How does an antibody grip a helical surface on which small, greasy side chains lie among charged ones? Alanine, valine and methionine offer nonpolar contact, but covering them risks burying the neighboring glutamates and arginines without partners. That was the problem posed by this site on a DUF4351 domain-containing protein from an unclassified Rhodopirellula.

The target sequence was: MQRDEQARLEAAEERGEARGEAIGRVRVLQSLAGVAESTIEDLRMRSSEELAAMEVALKRQLRERN

The starting antibody Fv was: VH: QVQLVQSGAEVKKPGSSVKVSCKASGGTIDDSFVSWVRQAPGQGLEWMGWILPGADKINYAQKFQGRVIITADESSNTAYMELNSLKSEDTAVYYCAKNQGYDVRTNSTDGLYVLEIWGQGTMVTVSS VL: DIVLTQTPLSLPVSLGDQASISCRSSQSVVDSNGDTQLHWYLQKPGQSPKLLIYKVSNRASGVPDRFSGSGSGTDFTLKISRVEAEDLGVYFCSQTKSPTPLTFGAGTKLELK

The two are predicted to dock like this:
């Protein structure tokens, strides 16, 4: 396997792990915020950018509760 | 109600750069996609890129990759667009625009990329 | 990139006419949630664009009910039941199904005969 192809495979694995972590964070934040949790299936359909926007908004709401 | 106010009009020479500011009031830009869209005289709308400031995520349209730099300053609630190596074809009105953001209460992602709020526009004229 | 083709490019009307503007996409604009990410903007002379309709048929806040949107798949229509003077300007369709890049139709200028 060429070095180029191996690098592509490793990058794809890292992206999959990062997406799974982002989905988990969003669901935990939704639970903490007291809102309905999105399903894993729904969040898997979201782009990483959408998940990031959800996370920023949820963290802001939790901070502002104080 | 969120409002976006842009910096004033600019006249530039070819080969120079311009940096346009977009200050938000009545709400934060941190959790929304702030897009930059331009419109050449008598022409349509052309998306240049967006930033999600709270996550430091940025995307550029391929046409502008390497010439555009989009940034945000969360403390001043301001987004910026810098366009380098200006040409006469870059003469346009430059708009910032954003969605309302993810609605935590309704768990709605409707319109995350929809341009609901627009700045007044900044005319950039590139002439020799 | 998803290309949006608007027809007509210019639409001369008299006040009180019904107007109809078409937008056709080069690919489906239905996202994985089943939402159709096709939107309409109006740019009045000398002004910034303004969101008019989102997700095919939902009127933005403050938009009169004489504006209606319809369509599915790749073919979409904006209708104005009775054109008023404040409706004159350029109408753009836009898609957010593929958001990098966001794309717009070329615009349809609604103008008096």
């Amino acid at each position: 396997m060429q070095r180029d192809e191996q690098a592509r495979l490793e990058a794809a694995e890292e992206r999959g792990e990062a997406r799974g972590e982002a989905i988990g964070r969003v669901r935990v934040l939704q639970s903490l915020a007291g809102v309905a949790e999105s399903t894993i299936e729904d969040l898997r359909m979201r782009s990483s950018e959408e998940l990031a926007a959800m996370e920023v908004a949820l963290k802001r709401q939790l901070r502002e509760r104080n | 109600q969120v409002q976006l106010v842009q910096s004033g009009a600019e006249v530039k020479k070819p080969g120079s750069s311009v940096k346009v500011s977009c200050k938000a009031s009545g709400g934060t830009i941190d959790d929304s996609f702030v897009s930059w869209v331009r419109q050449a005289p008598g022409q349509g709308l052309e998306w240049m890129g967006w930033i999600l400031p709270g996550a430091d995520k940025i995307n550029y349209a391929q046409k502008f990759q390497g010439r555009v730099i989009i940034t945000a300053d969360e403390s001043s609630n301001t987004a910026y667009m810098e366009l380098n190596s200006l040409k006469s074809e870059d003469t346009a009105v430059y708009y910032c625009a954003k969605n309302q953001g993810y609605d935590v209460r309704t768990n709605s992602t409707d319109g995350l990329y929809v341009l609901e709020i627009w700045g007044q526009g900044t005319m950039v004229t590139v002439s020799s | 990139d998803i290309v949006l083709t608007q027809t007509p490019l210019s639409l001369p009307v008299s006040l009180g006419d019904q107007a109809s503007i078409s937008c056709r996409s080069s690919q489906s604009v239905v996202d994985s949630n089943g939402d159709t990410q096709l939107h309409w903007y109006l740019q009045k002379p000398g002004q910034s664009p303004k969101l008019l309709i989102y997700k095919v048929s939902n009127r933005a806040s403050g938009v009169p009910d004489r504006f209606s949107g319809s369509g599915s798949g790749t073919d979409f229509t904006l209708k104005i039941s009775r054109v008023e003077a404040e409706d004159l300007g350029v109408y753009f369709c836009s898609q957010t199904k593929s958001p990098t890049p966001l794309t717009f139709g070329a615009g349809t200028k609604l103008e008096l005969k």

Nothing was measured in a lab, and every structure and outcome was a computed prediction. Numbering ran sequentially along each chain, without an antibody numbering scheme.

At the start, the heavy chain made most of the contacts. Its first two binding loops, CDR-H1 and CDR-H2, lay along the target's helix from Glu49 to Arg60, while the long CDR-H3 reached Arg46, Met54, Ala57 and Leu58.

The first trial combined heavy-chain L52F+V104P, and predicted binding was far weaker. In CDR-H2, Leu52 had rested against the target's Ala52 and Ala53, while Val104 in CDR-H3 had covered its Ala57, Leu58 and Gln61. The variant could not be placed reliably. Proline restricts the backbone and may have distorted the loop, but the two edits were not separated.

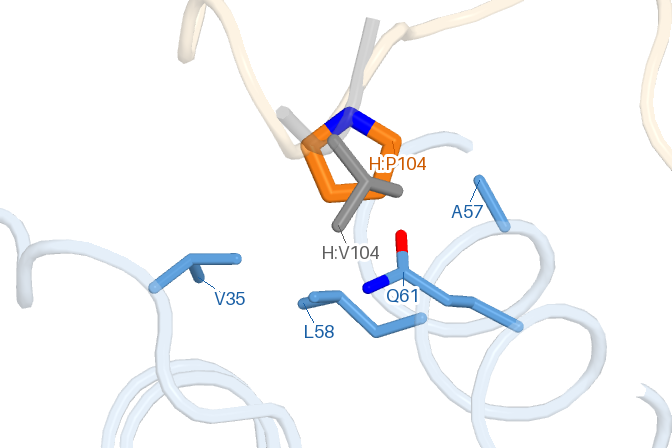
Heavy-chain V104P is shown near the target's Ala57, Leu58 and Gln61, with the old side chain gray, the new one orange and target residues blue. Dashes in these pictures mark polar contacts in a single prediction; the text goes by what most predictions agree on, which may be fewer bonds.

Heavy-chain K57Q+N107V also made predicted binding much weaker. Lys57 had touched the target's Ala52, and Asn107 had hydrogen-bonded to its Gln30 and Ser38. Valine cannot make those side-chain bonds, and glutamine removed a positive charge. With no dependable pose, either could have been responsible.

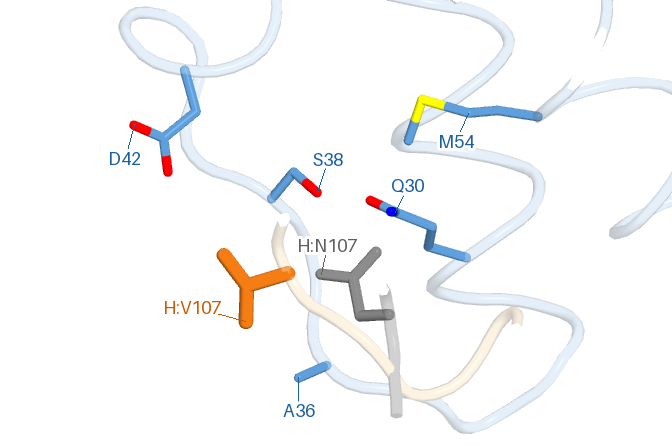
Heavy-chain N107V is shown with the target's Gln30, Ser38 and Met54.

With heavy-chain D31R alone, predicted binding fell sharply. Asp31, in CDR-H1, had sat against the target's Val56 and Ala57, one helical turn from its Arg60. The variant's position was uncertain, but a long, positive side chain so near that arginine was plausibly repelled.

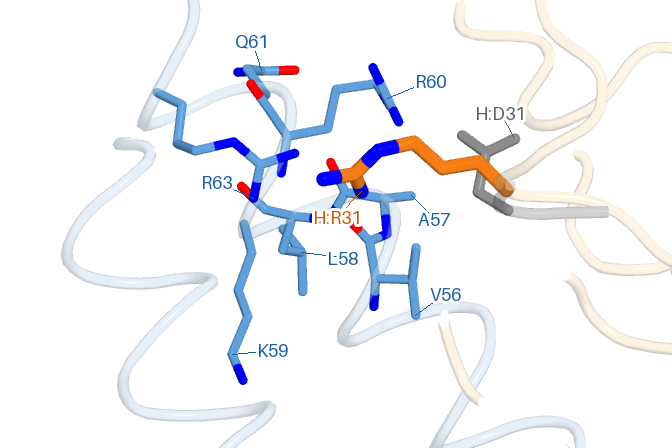
Heavy-chain D31R, laid onto the earlier pose, is shown with the target's Val56, Ala57 and Arg60.

Next came heavy-chain G101E + light-chain P99F, and predicted binding was stronger. Neither position, in CDR-H3 and CDR-L3 respectively, held a steady target contact before or after. Elsewhere, heavy-chain Val104 gained the target's Val35, heavy-chain Leu112 its Ala53 and light-chain Asn33 its Arg46, while heavy-chain Asp31 left Ala57. The effect may have come through loop shape. This became the best design so far, and both edits were carried forward.

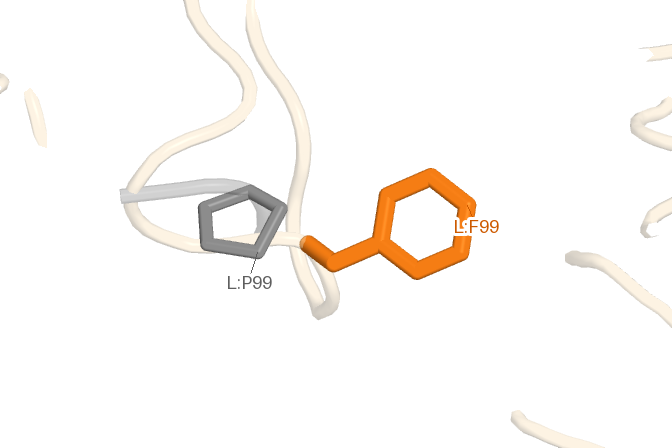
Light-chain P99F is shown, with no target residue close enough to be drawn.

Heavy-chain D31G+Y102N gave far weaker predicted binding. Asp31 had by now formed a salt bridge with the target's Arg60, which glycine could not keep. Tyr102, in CDR-H3, had hydrogen-bonded to the target's Gln30 and covered its Met54, Ala57 and Leu58, whereas asparagine only grazed Ala53 and Met54. A charge pair and a broad nonpolar contact disappeared together, and both may have mattered.

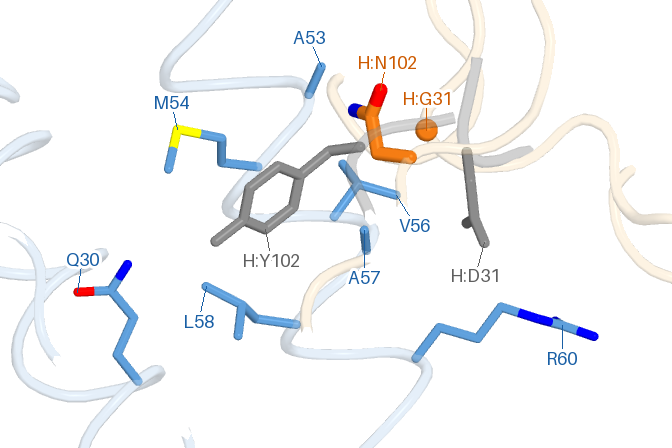
Heavy-chain D31G+Y102N is shown with the target's Met54, Ala57, Leu58 and Arg60.

Heavy-chain L52F+T109F strengthened predicted binding. Phe52 lay against the target's Glu49 and Ala53. In CDR-H3, Thr109 had hydrogen-bonded to the target's Arg46 and Glu50 and touched Met54; phenylalanine gave up the bonds but lay against all three. A ring can cover both methionine and the carbon stems of charged residues, which may have helped. Heavy-chain Glu101 also gained a salt bridge to the target's Arg60.

Both edits entered the best design so far, sharing the credit. The tolerance for Phe52 here cast suspicion on the proline in the first trial.

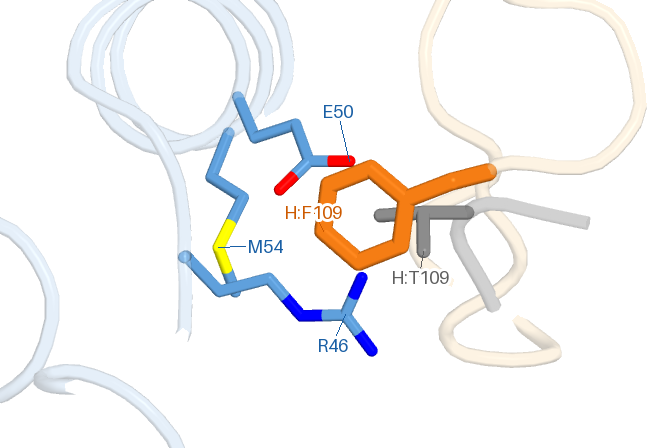
Heavy-chain T109F is shown with the target's Arg46, Glu50 and Met54.

The following trial made heavy-chain E101Y, and predicted binding was much weaker. The salt bridge to the target's Arg60 vanished, and the antibody adopted a different pose, with Tyr101 against the target's Glu21, Gly24, Arg25 and Val28. Since glycine here had allowed the original pose, the ring itself probably mattered along with the lost charge.

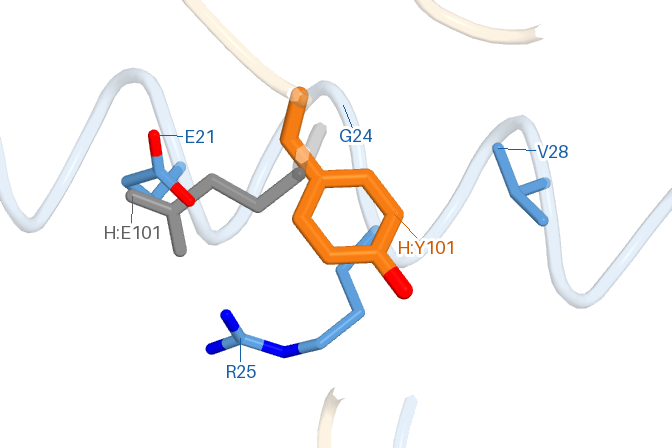
Heavy-chain E101Y is shown with the target's Glu21, Gly24, Arg25 and Val28, the old binder laid onto the new pose.

Predicted binding was weaker with heavy-chain F109R. Arginine formed a salt bridge with the target's Glu50, but it brought positive charge close to the target's Arg46 and gave up the ring's contact with Met54. Pairing with one of two opposite charges apparently did not pay for crowding the other and losing nonpolar cover.

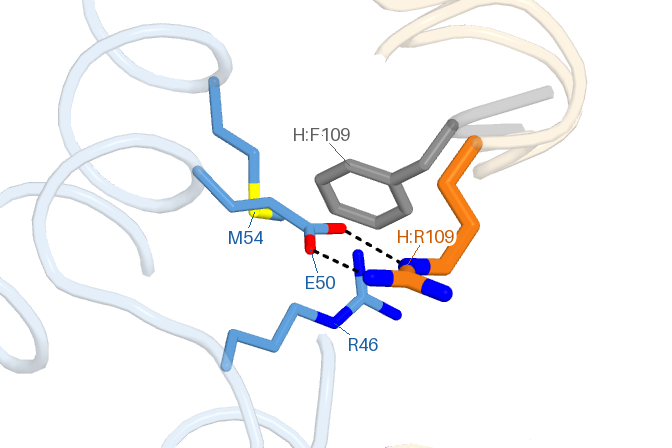
Heavy-chain F109R is shown with the target's Arg46, Glu50 and Met54.

Light-chain P101D made predicted binding stronger. Neither the proline nor the aspartate at this CDR-L3 position steadily touched the target. However, light-chain Phe99 gained the target's Glu49, heavy-chain Phe52 its Val56 and heavy-chain Tyr102 its Ala57, while heavy-chain Lys57 left Glu49. Removing proline may have let the loop settle differently. The edit joined the best design so far.

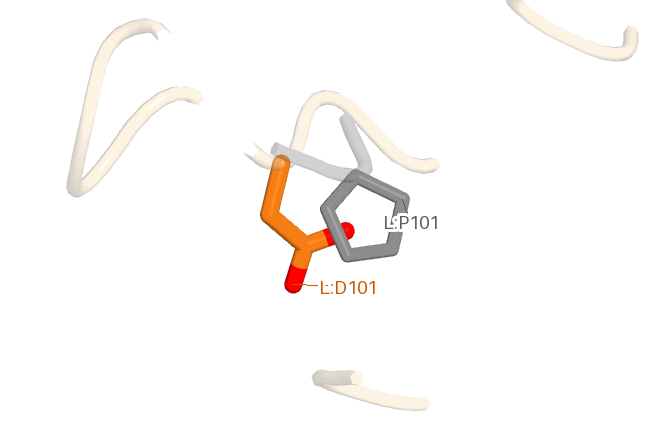
Light-chain P101D is shown, with no target residue near enough to appear.

Heavy-chain F33P+F109W led to weaker predicted binding. Phe33, in CDR-H1, had leaned on the target's Glu49, and proline lost that contact. Trp109 reached the same target residues as phenylalanine, Arg46, Glu50 and Met54, though heavy-chain Leu112 slipped off Glu50. The cost could have come from the missing ring, the larger one, or both.

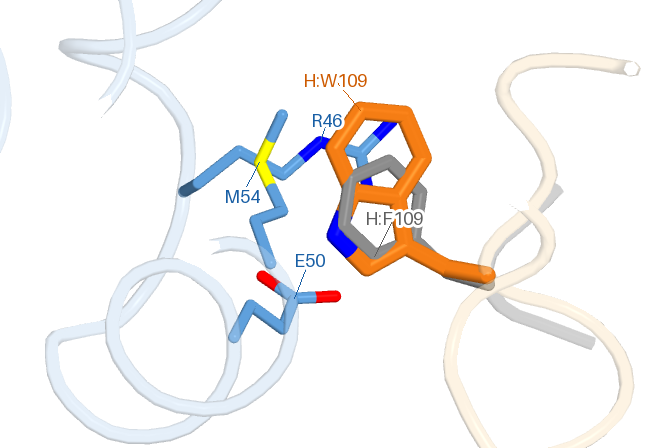
Heavy-chain F109W is shown with the target's Arg46, Glu50 and Met54.

With heavy-chain R105S+F109E, predicted binding became far weaker. Position 105 had no steady target contact either way. Glu109 mirrored the earlier arginine: it paired with the target's Arg46, sat uncomfortably near its Glu50 and lost Met54. That fitted a preference for an uncharged ring, although the serine may have contributed to the drop.

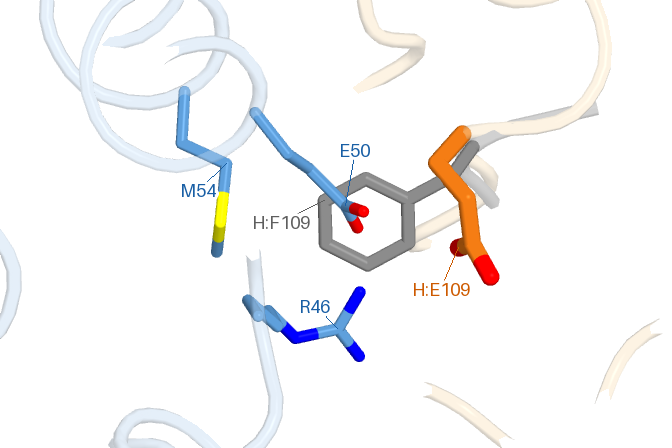
Heavy-chain F109E is shown with the target's Arg46, Glu50 and Met54.

The single edit heavy-chain L112W greatly weakened predicted binding. Leu112, in CDR-H3, had fitted against the target's Glu50 and Ala53. Tryptophan kept only Ala53, and heavy-chain Trp50 lost the target's Glu49. The bigger side chain thus touched less, suggesting that there was little spare room here.

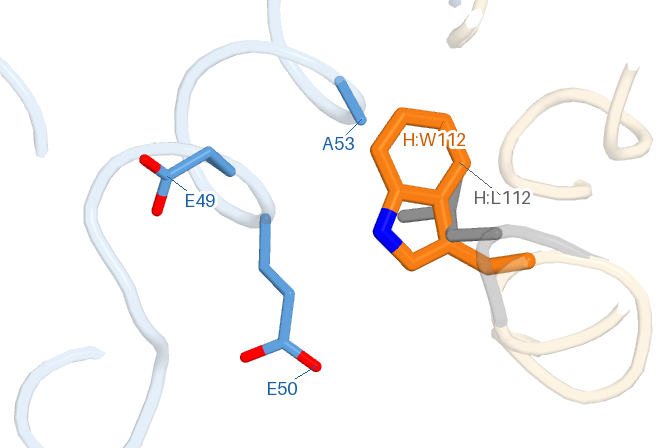
Heavy-chain L112W is shown with the target's Glu49, Glu50 and Ala53.

For heavy-chain E101W+Y102M, predicted binding was much weaker. The pose changed, and Trp101 traded the salt bridge with the target's Arg60 for its Glu21, Gly24, Arg25 and Val28. Met102 merely brushed the target's Gly20 and Glu21, where tyrosine had covered Ala53, Met54 and Ala57. The resemblance to E101Y suggested that a ring at heavy-chain 101 drove the move, so little was learned about methionine.

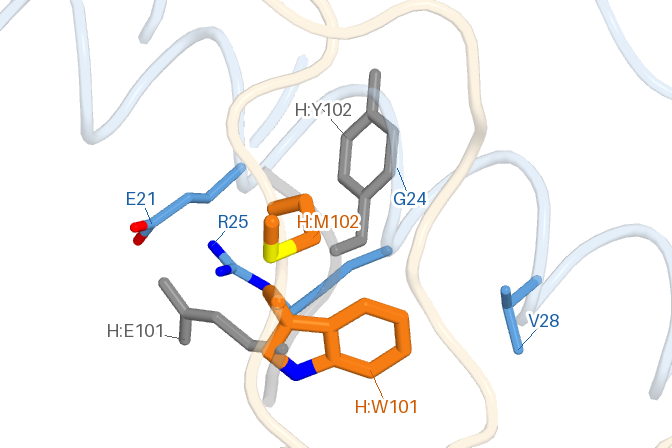
Heavy-chain E101W+Y102M is shown with the target's Glu21, Gly24, Arg25 and Val28, the old binder laid onto the new pose.

Heavy-chain F33L+N107L produced far weaker predicted binding. Leu33 failed to keep the ring's contact with the target's Glu49. Asn107 had by now only skimmed the target's Ser38 and Met54, and leucine met Ala36 instead. The pose shifted, drawing CDR-H1 toward the target's Val56 and Arg60, while heavy-chain Trp50, Phe52 and Tyr102 each lost a contact. Either edit could have started the slide.

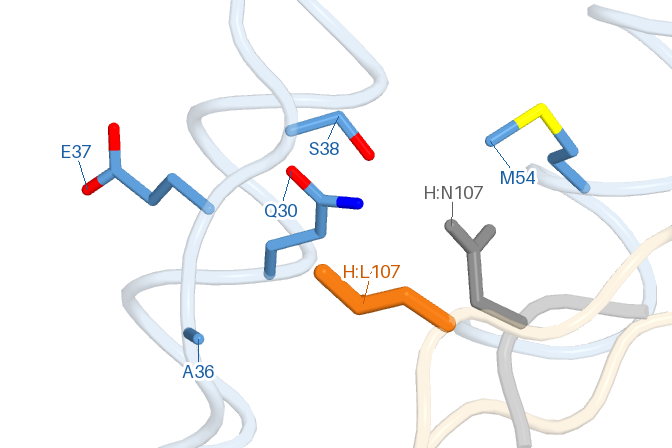
Heavy-chain N107L is shown with the target's Ala36, Ser38 and Met54.

Heavy-chain Y102W left predicted binding weaker. Tryptophan kept tyrosine's contacts with the target's Ala53, Met54 and Ala57 and added Leu58, but heavy-chain Val104 lost both Ala57 and Leu58. The larger ring seemed to gain its surface by displacing a neighbor.

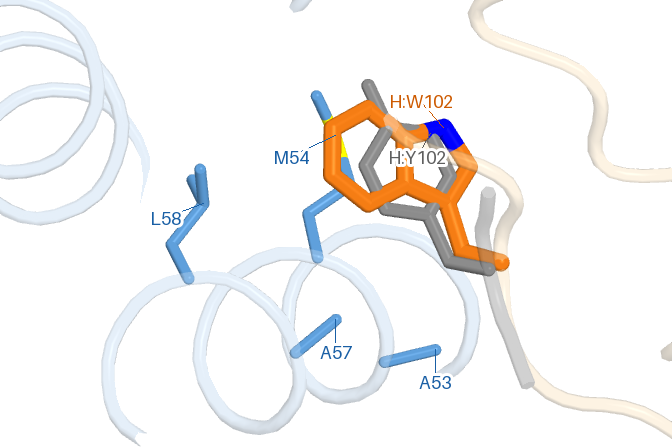
Heavy-chain Y102W is shown with the target's Ala53, Met54, Ala57 and Leu58.

Predicted binding was much weaker after heavy-chain W50N+Y102I. Trp50, in CDR-H2, had lain against the target's Glu49, which asparagine did not steadily reach. Ile102 retained the target's Ala53, Met54 and Ala57. The lost tryptophan contact was the more visible change, though isoleucine may also have covered its patch less well than a flat ring.

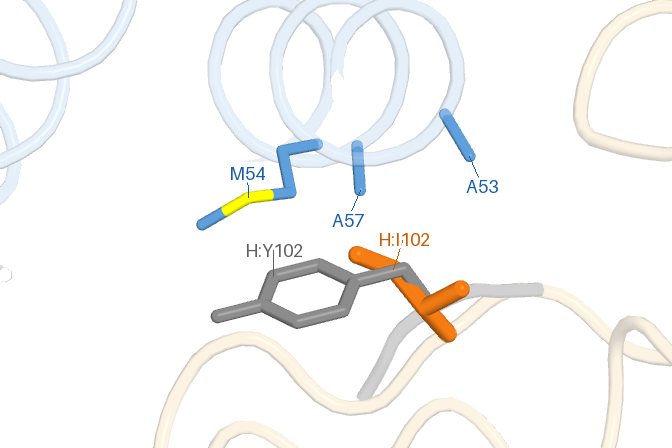
Heavy-chain Y102I is shown with the target's Ala53, Met54 and Ala57.

Heavy-chain F52T + light-chain N33F yielded weaker predicted binding. Threonine exchanged the ring's contacts with the target's Ala53 and Val56 for Glu49. Heavy-chain Pro53 took over the vacated patch, and heavy-chain Lys57 formed a salt bridge with that glutamate. In CDR-L1, phenylalanine settled against the target's Met45 and Arg46, which asparagine had only grazed. Given these gains, the contacts did not readily explain the loss.

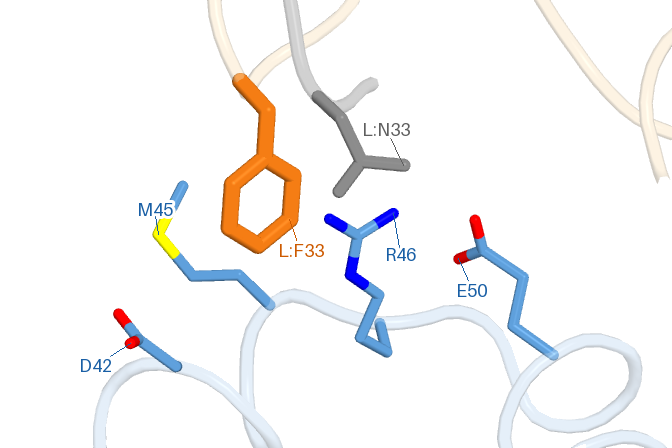
Light-chain N33F is shown with the target's Met45, Arg46 and Glu50.

With heavy-chain T28I, predicted binding was essentially unchanged. Threonine and isoleucine alike made only glancing contact with the target's Arg60, so this CDR-H1 position seemed peripheral. The edit was not kept.

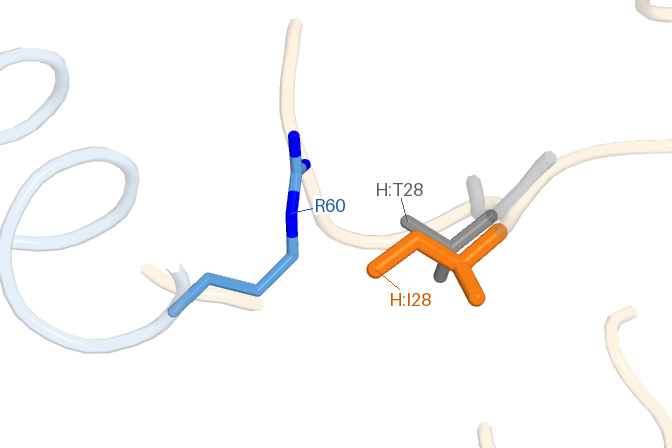
Heavy-chain T28I is shown with the target's Arg60.

The best design overall carried heavy-chain L52F+G101E+T109F and light-chain P99F+P101D. Its predicted binding was far stronger than that of the start, and its interface was modelled with confidence.

Its sequence was: VH: QVQLVQSGAEVKKPGSSVKVSCKASGGTIDDSFVSWVRQAPGQGLEWMGWIFPGADKINYAQKFQGRVIITADESSNTAYMELNSLKSEDTAVYYCAKNQEYDVRTNSFDGLYVLEIWGQGTMVTVSS VL: DIVLTQTPLSLPVSLGDQASISCRSSQSVVDSNGDTQLHWYLQKPGQSPKLLIYKVSNRASGVPDRFSGSGSGTDFTLKISRVEAEDLGVYFCSQTKSFTDLTFGAGTKLELK

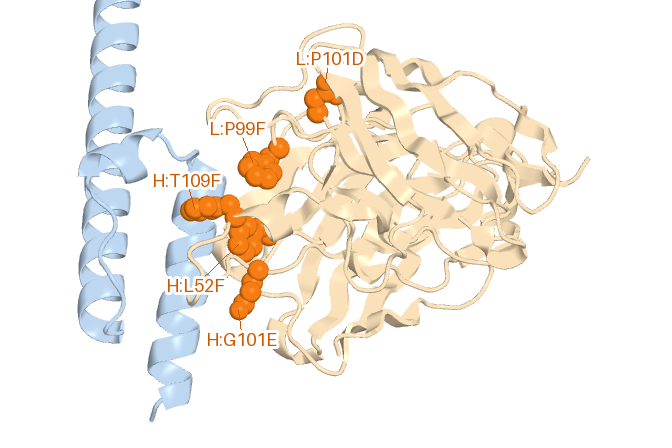
The whole final complex is shown with the target pale blue, the binder pale orange and side chains that differ from the start as orange spheres.

What, then, did this target want? The predictions favored close-fitting cover along its helix, with acidic partners at one end. Heavy-chain Asp31 and Glu101 both paired with the target's Arg60. Its nonpolar stretch from Ala53 to Leu58 suited the heavy chain's aromatic Phe52 and Tyr102 and compact Val104 and Leu112. Where the target's Arg46 and Glu50 sat beside Met54, an uncharged phenylalanine at heavy-chain 109 was preferred.

Heavy-chain Phe33 and Trp50 and light-chain Phe99 surrounded the target's Glu49 with rings, although none was tested alone, and heavy-chain Tyr113 hydrogen-bonded to its Glu50. Aspartate was favored over proline at light-chain 101, apparently indirectly.

On the heavy chain, the predictions argued against arginine at 31, rings at 101, charge at 109 and tryptophan at 102 or 112. Less certainly, because those edits came in pairs, they also disfavored proline at 104 and nonpolar replacements for Asn107.